# Reshaping a nanobody against a bacterial GIY-YIG protein

The target, a bacterial GIY-YIG domain-containing protein: MDDAYVYILRCSDNSLYTGWTNDIKNRLDKHNKGKGAKYTRARRPCKLVFYKKVNNKNKAMQIEYRIKRLNKKYKENIVDNFDRKKLELID

The starting binder, a 116-residue nanobody: QVQLQESGGGLVQPGGSLRLSCAASGDVSSIVIMGWYRQSPGKQRELVATINAGGRTYHVYSVKGRFTISRENAKNAWYLQMNSLKPEDTGVYYCHALDNTLTESWGQGTQVTVSS

Co-folded model of the target and the binder:
Amino acid sequence: MDDAYVYILRCSDNSLYTGWTNDIKNRLDKHNKGKGAKYTRARRPCKLVFYKKVNNKNKAMQIEYRIKRLNKKYKENIVDNFDRKKLELID
Amino acid sequence: QVQLQESGGGLVQPGGSLRLSCAASGDVSSIVIMGWYRQSPGKQRELVATINAGGRTYHVYSVKGRFTISRENAKNAWYLQMNSLKPEDTGVYYCHALDNTLTESWGQGTQVTVSS
Repeated sequence: MDDAYVYILRCSDNSLYTGWTNDIKNRLDKHNKGKGAKYTRARRPCKLVFYKKVNNKNKAMQIEYRIKRLNKKYKENIVDNFDRKKLELID
Repeated sequence: QVQLQESGGGLVQPGGSLRLSCAASGDVSSIVIMGWYRQSPGKQRELVATINAGGRTYHVYSVKGRFTISRENAKNAWYLQMNSLKPEDTGVYYCHALDNTLTESWGQGTQVTVSS
């Protein structure tokens, strides 16, 4: 599968974590089992609050890099504009 | 939706300068990252520079120090000042926007030719 995703997690301290993955469900599970990243391990539980399918891995990595360097208010704007019904598609 | 229109391309001698402009219309308040890409003949479209909504800029190594991205919020526009142009800078330059749903918008492209 060539699918790739950029995603944002809301962590337990109310901070945001940006990542990319080819499998949202698997990646979220790893984060919450403490096997994802140091940042999210210390701030579990983390909830998925945004995702976007992109064309390929390279595009996902490029977008993720640019998004993680936004000030928090712009990341919050992305999260606020996310159609929350799309979270049901991940279940 | 965001619509993008480039201008400012043309023919220039090596060492010369050009300023590209991108005008945005539509839902411009949703844009979080603005940028420029280019495509040289026979190559894939590649990133040149970005500026985000907070004003932070990035330039790829090959243009750093020669090109400067900037924006003018009052006009919903961003610019690429290109100095010390080289023949390898020749290509079609596209403005690019990423909105707050991470949907991309592209301009039609403007030709930049650096030739003696």

The site is largely helical. It includes the target's basic Lys59, Arg66 and Arg69, its hydrophobic Ile63, Ile67, Leu70 and Tyr74, and its strand residues Val6, Phe50 and Lys52. Numbering is sequential along each chain rather than by an antibody scheme.

All structures and binding outcomes here are computed, not measured. The starting binder is the current lead until a variant beats it.

## Facing the target's Arg66

Q: Binder Thr50 grazes target Arg66, and binder Tyr58 rests against it. Would switching to the Thr50Asp, Tyr58Arg variant improve the current lead?

A: No, it is predicted to be a lateral change, and the lead stays. Asp50 forms a salt bridge with Arg66, but Arg58 puts a positive charge beside that same arginine. The effects may cancel.

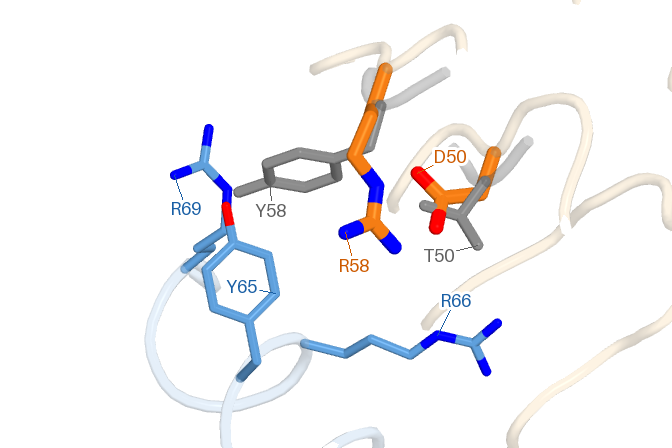
Thr50Asp and Tyr58Arg near target Tyr65, Arg66 and Arg69, with old side chains gray, new ones orange and target residues blue. Each close-up shows one of several predicted models, with close polar atoms joined by dashes; the text counts only contacts that most of the models share.

Q: Is binding lost with Thr50Tyr, replacing that glancing contact with target Arg66?

A: No, the model predicts a gain, and this variant becomes the current lead. Tyr50 lies against Arg66, probably because an aromatic ring offers arginine's long, flat-tipped side chain more surface than threonine can.

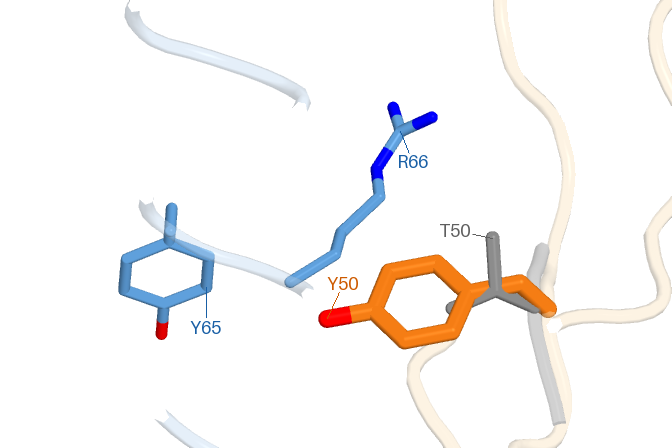
Thr50Tyr near target Tyr65 and Arg66.

Q: Binder Tyr50 now leans on target Arg66. If Tyr50Ala were built, would it beat the current lead?

A: Probably not; it is expected to fall far short. The model cannot place this binder reliably, suggesting that a methyl group is no substitute for the ring.

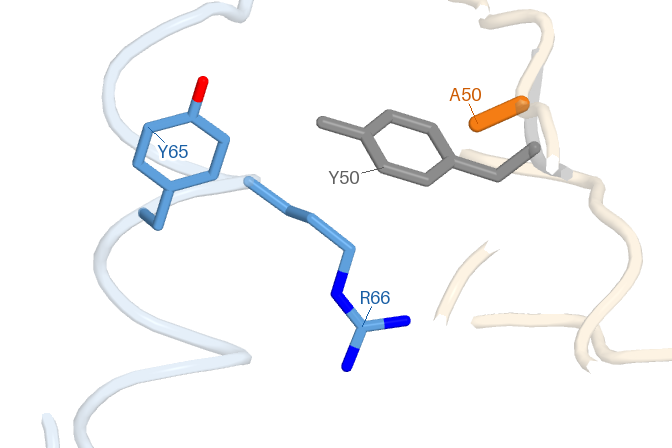
Tyr50Ala near target Tyr65 and Arg66.

## CDR1, CDR2 and the surface around target Leu70

Q: Binder Ile33 brushes target Arg66 and Leu70, while binder Asn52 sits against Leu70. Is the effect of Ile33Gly with Asn52Tyr on affinity positive, negative or null?

A: Strongly negative, by prediction, and no dependable docked structure emerges. Glycine may leave a gap, or tyrosine may crowd Leu70; the pair cannot tell us which.

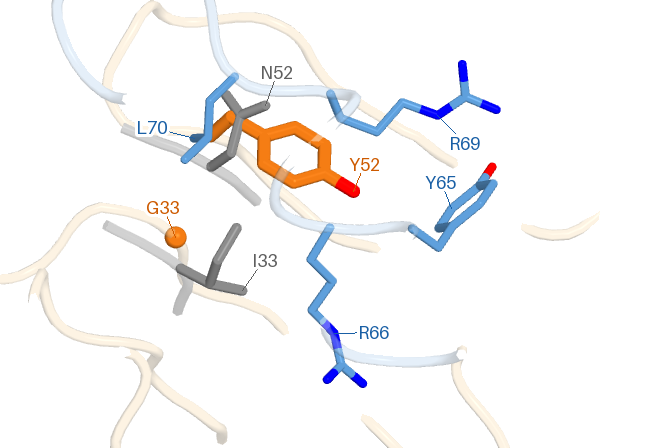
Ile33Gly and Asn52Tyr near target Arg66, Arg69 and Leu70.

Q: Hypothetically, would Ile33Val, trimming that light contact with target Arg66 and Leu70, make binding worse or better?

A: Neither, the model says, so Ile33 stays. Val33 settles against Arg66, while binder Tyr50 gains contact with target Tyr65 and binder Leu98 with target Ile63. Either branched hydrophobic residue seems adequate.

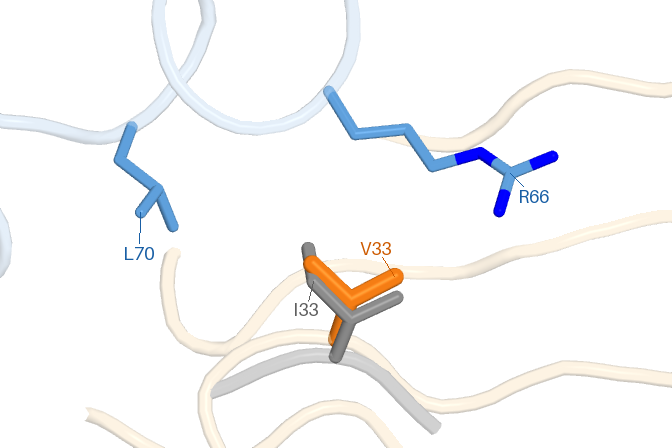
Ile33Val near target Arg66 and Leu70.

Q: Binder Asn52 touches target Leu70, and binder Arg56 lies along target Arg69. Before ordering the Asn52Asp, Arg56Phe variant, should I expect better or worse binding?

A: Better; predicted binding improves, and both replacements join the current lead. Asp52 and Phe56 keep those partners, and binder Leu98 meets target Ile63. Phenylalanine plausibly covers Arg69 without charge repulsion, and aspartate may suit this basic neighborhood, but their shares are unresolved.

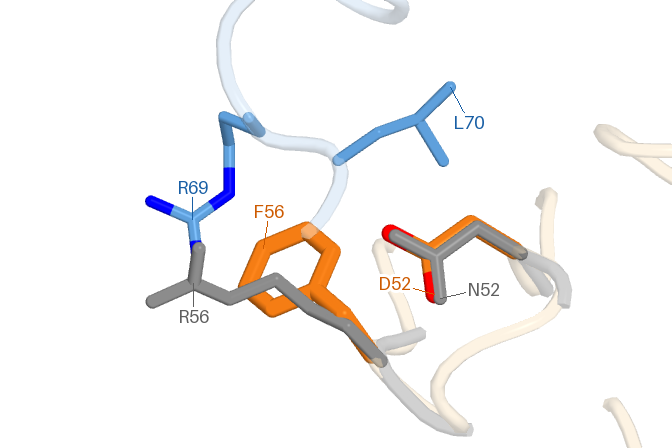
Asn52Asp and Arg56Phe near target Arg69 and Leu70.

Q: Binder Ala53 touches target Tyr74 and hydrogen-bonds to it through the backbone; binder Leu98 contacts target Ile63 and Ile67. Would Ala53Val with Leu98Ile improve the current lead?

A: Yes, a computed improvement, and both are carried forward. Val53 rests on Tyr74 without the hydrogen bond. Ile98 only skims target Ile63 and Arg66, but binder Leu102 now reaches Ile63. A better hydrophobic fit might explain the gain, though neither replacement is tested alone.

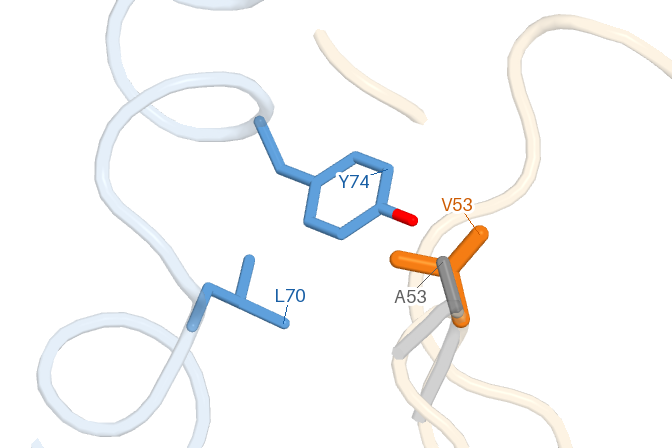
Ala53Val near target Leu70 and Tyr74.

## Along the target's two arginines

Q: Binder Ile33 sits against target Arg66, and binder Thr103 hydrogen-bonds to target Lys52. Is binding lost with Ile33Tyr and Thr103Phe?

A: Yes, predicted binding declines sharply. Tyr33 contacts and hydrogen-bonds to Arg66, but Phe103, lacking a hydroxyl, only grazes Lys52. The lost bond or the added bulk could be responsible.

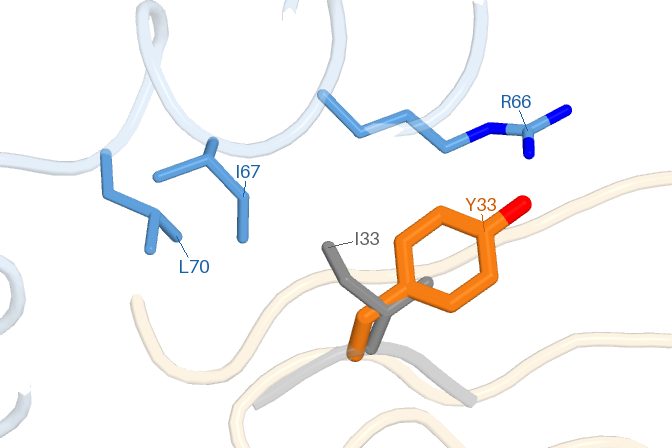
Ile33Tyr near target Arg66, Ile67 and Leu70.

Q: Binder Phe56 covers target Arg69. Assuming Phe56Glu were built, would it beat the current lead?

A: Probably not; it is modelled to fall short. Despite its complementary charge, Glu56 finds no lasting partner on the target. Contact from a ring appears more useful here than a potential salt bridge.

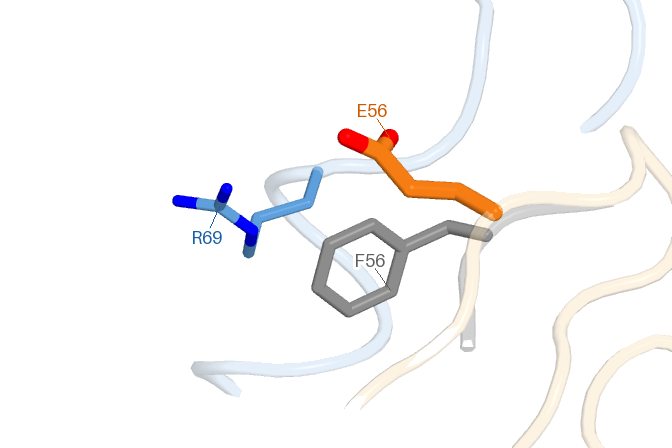
Phe56Glu near target Arg69.

Q: Binder Ile33 and Phe56 contact target Arg66 and Arg69, respectively. Is the effect of Ile33Tyr with Phe56Glu positive, negative or null?

A: Negative, with a large predicted loss. Tyr33 touches target Arg66 and Leu70 and hydrogen-bonds to the Arg66 backbone, but binder Tyr50 loses Arg66 and Glu56 stays unengaged. The drop exceeds that of Phe56Glu alone, suggesting that Tyr33 disrupts its neighbors' fit.

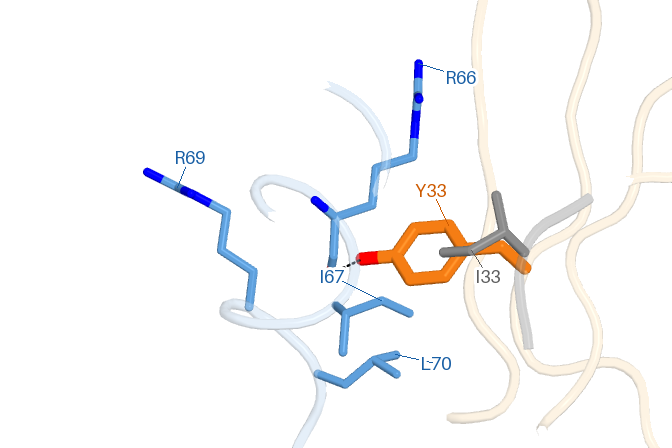
Ile33Tyr near target Arg66, Ile67, Arg69 and Leu70.

## The CDR2 turn and its neighbors

Q: Binder Asp52 rests on target Leu70, and binder Gly54 skims target Tyr74. Would Asp52Asn with Gly54His make binding worse or better?

A: Worse, according to the model. Asn52 keeps Leu70, while His54 contacts target Leu70, Asn71 and Tyr74 and hydrogen-bonds to the Asn71 backbone. These contacts do not explain the decline; losing aspartate's charge or glycine's flexibility might.

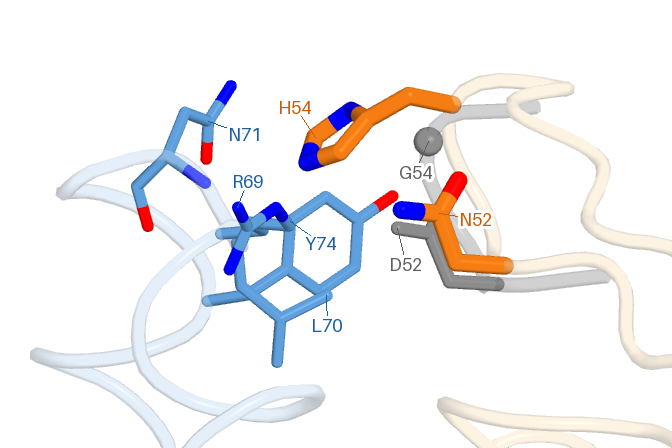
Asp52Asn and Gly54His near target Arg69, Leu70, Asn71 and Tyr74.

Q: Binder Gly54 lies near target Tyr74, and binder Thr103 bonds to target Lys52. If I order Gly54His with Thr103Phe, should I expect better or worse binding?

A: Much worse; predicted binding drops steeply. His54 now brushes target Asn81, Phe103 meets target Arg66, and binder Leu102 loses target Ile63. Such different partners suggest that the whole binder has shifted.

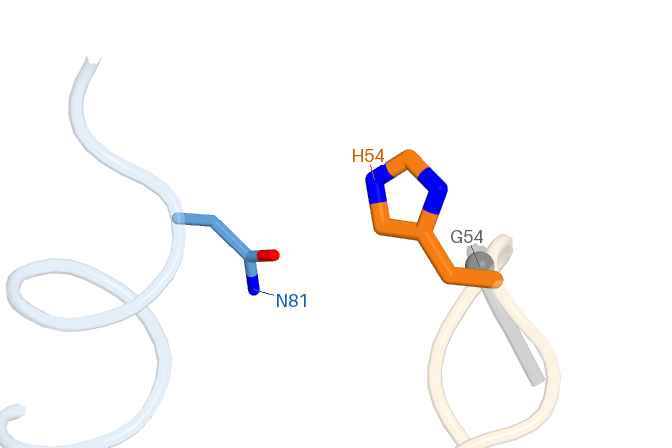
Gly54His near target Asn81, with the old binder laid onto the new pose.

Q: Would Gly54His with Phe56Glu, changing the residues that graze target Tyr74 and cover target Arg69, improve the current lead?

A: No, a predicted setback. His54 contacts target Leu70, Asn71 and Tyr74, with the backbone bond to Asn71, while Glu56 holds nothing steadily. Histidine apparently cannot make up for the missing phenylalanine.

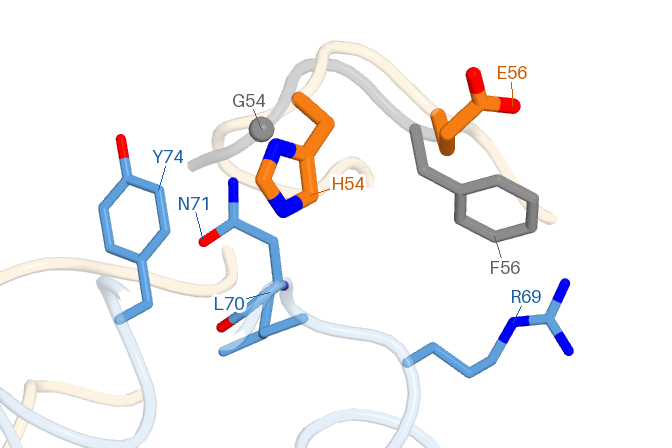
Gly54His and Phe56Glu near target Arg69, Leu70, Asn71 and Tyr74.

Q: Binder Ile33 meets target Arg66, while binder Gly54 has only its faint contact with target Tyr74. Is binding lost with Ile33Tyr and Gly54His?

A: Yes, computed binding falls heavily. Tyr33 and His54 hydrogen-bond to the target backbone at Arg66 and Asn71, respectively, and both touch target Leu70, which binder Asp52 loses. Two added rings may overcrowd this patch.

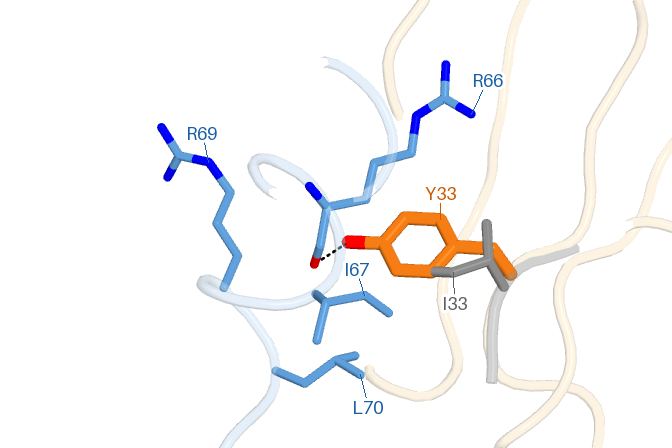
Ile33Tyr near target Arg66, Ile67, Arg69 and Leu70.

Q: Binder Tyr50 and Asp52 rest against target Arg66 and Leu70. Would a variant with Tyr50Thr and Asp52Asn, restoring both starting residues, beat the current lead?

A: Probably not; it is expected to trail badly. Thr50 and Asn52 keep those partners, but the binder's framework Tyr37 loses its hydrogen bond to Arg66. Tyr50 may help hold that arginine in position, though the lost charge at 52 could also matter.

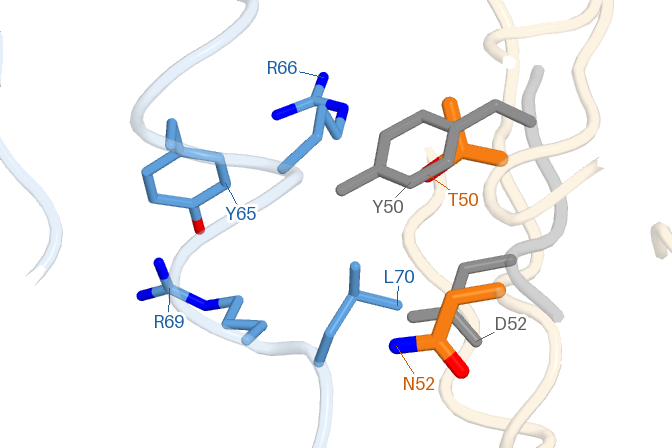
Tyr50Thr and Asp52Asn near target Tyr65, Arg66, Arg69 and Leu70.

## CDR3 between helix and strands

Q: Binder Leu102 nestles among target Val6, Phe50, Lys52, Ile63 and Ile67, and binder Thr103 hydrogen-bonds to Lys52. Is the effect of Leu102Asp with Thr103Gly positive, negative or null?

A: Strongly negative in the model, which finds no trustworthy placement. Burying aspartate in a mostly hydrophobic pocket is probably costly, and glycine also removes the threonine hydroxyl.

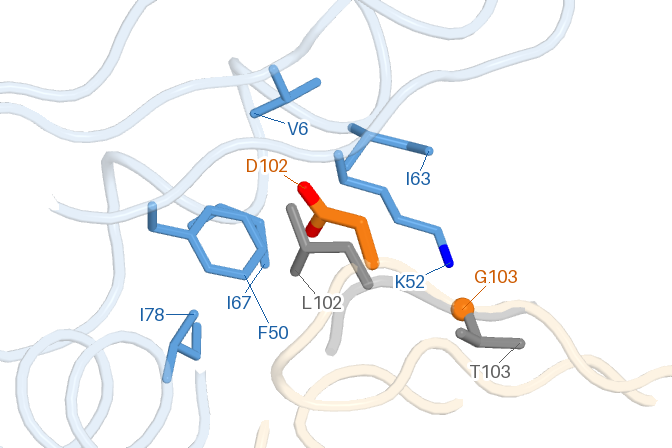
Leu102Asp and Thr103Gly near target Val6, Phe50, Lys52, Ile63 and Ile67, with the variant laid onto the earlier design's pose.

Q: Binder Leu102 fills that pocket, and binder Glu104 forms a salt bridge with target Lys59. Would Leu102Met with Glu104Gln make binding worse or better?

A: Far worse, by prediction. Met102 keeps the same pocket partners, whereas Gln104 leaves Lys59 and only brushes target Ile63. The lost salt bridge is a likely contributor, although methionine could also fit less well.

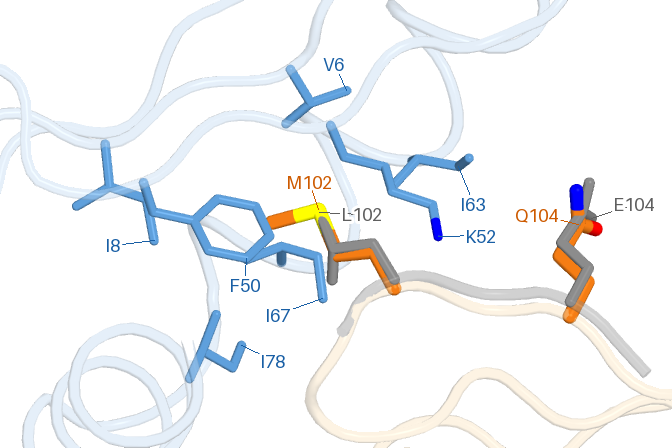
Leu102Met and Glu104Gln near target Val6, Phe50, Lys52, Ile63 and Ile67.

## What this target wants

The best design overall: QVQLQESGGGLVQPGGSLRLSCAASGDVSSIVIMGWYRQSPGKQRELVAYIDVGGFTYHVYSVKGRFTISRENAKNAWYLQMNSLKPEDTGVYYCHAIDNTLTESWGQGTQVTVSS

It carries Thr50Tyr, Asn52Asp, Ala53Val, Arg56Phe and Leu98Ile. It is predicted to bind far better than the starting nanobody, with a confidently modelled interface.

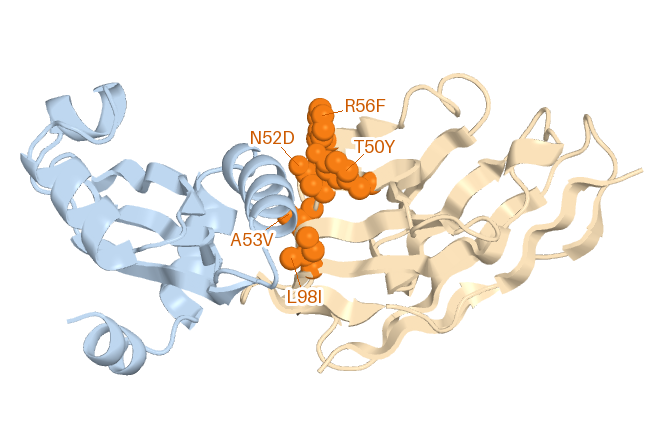
The final complex, with the target pale blue, the binder pale orange and side chains that differ from the start as orange spheres.

The predictions favor aromatic rings against the target's arginines: binder Tyr50 on Arg66, alongside Tyr37's hydrogen bond, and binder Phe56 on Arg69. Binder position 33 suits isoleucine or valine. Binder Asp52 by target Leu70, Val53 by target Tyr74 and Ile98 are favored too, though only tested in combinations.

In CDR3, paired replacements point toward keeping Leu102 in the hydrophobic pocket, Thr103 bonded to target Lys52 and acidic Glu104 opposite target Lys59. Binder Val32 on target Leu70 and Asn100 bonded to target Asn77 also contribute contacts, but are never varied.

The predictions argue against shrinking binder Tyr50 or placing glutamate at 56. Every variant with Tyr33, His54 or Phe103 also fares worse, though none is tested alone. On this surface, added contacts and hydrogen bonds seem to count for little when they disturb those already in place.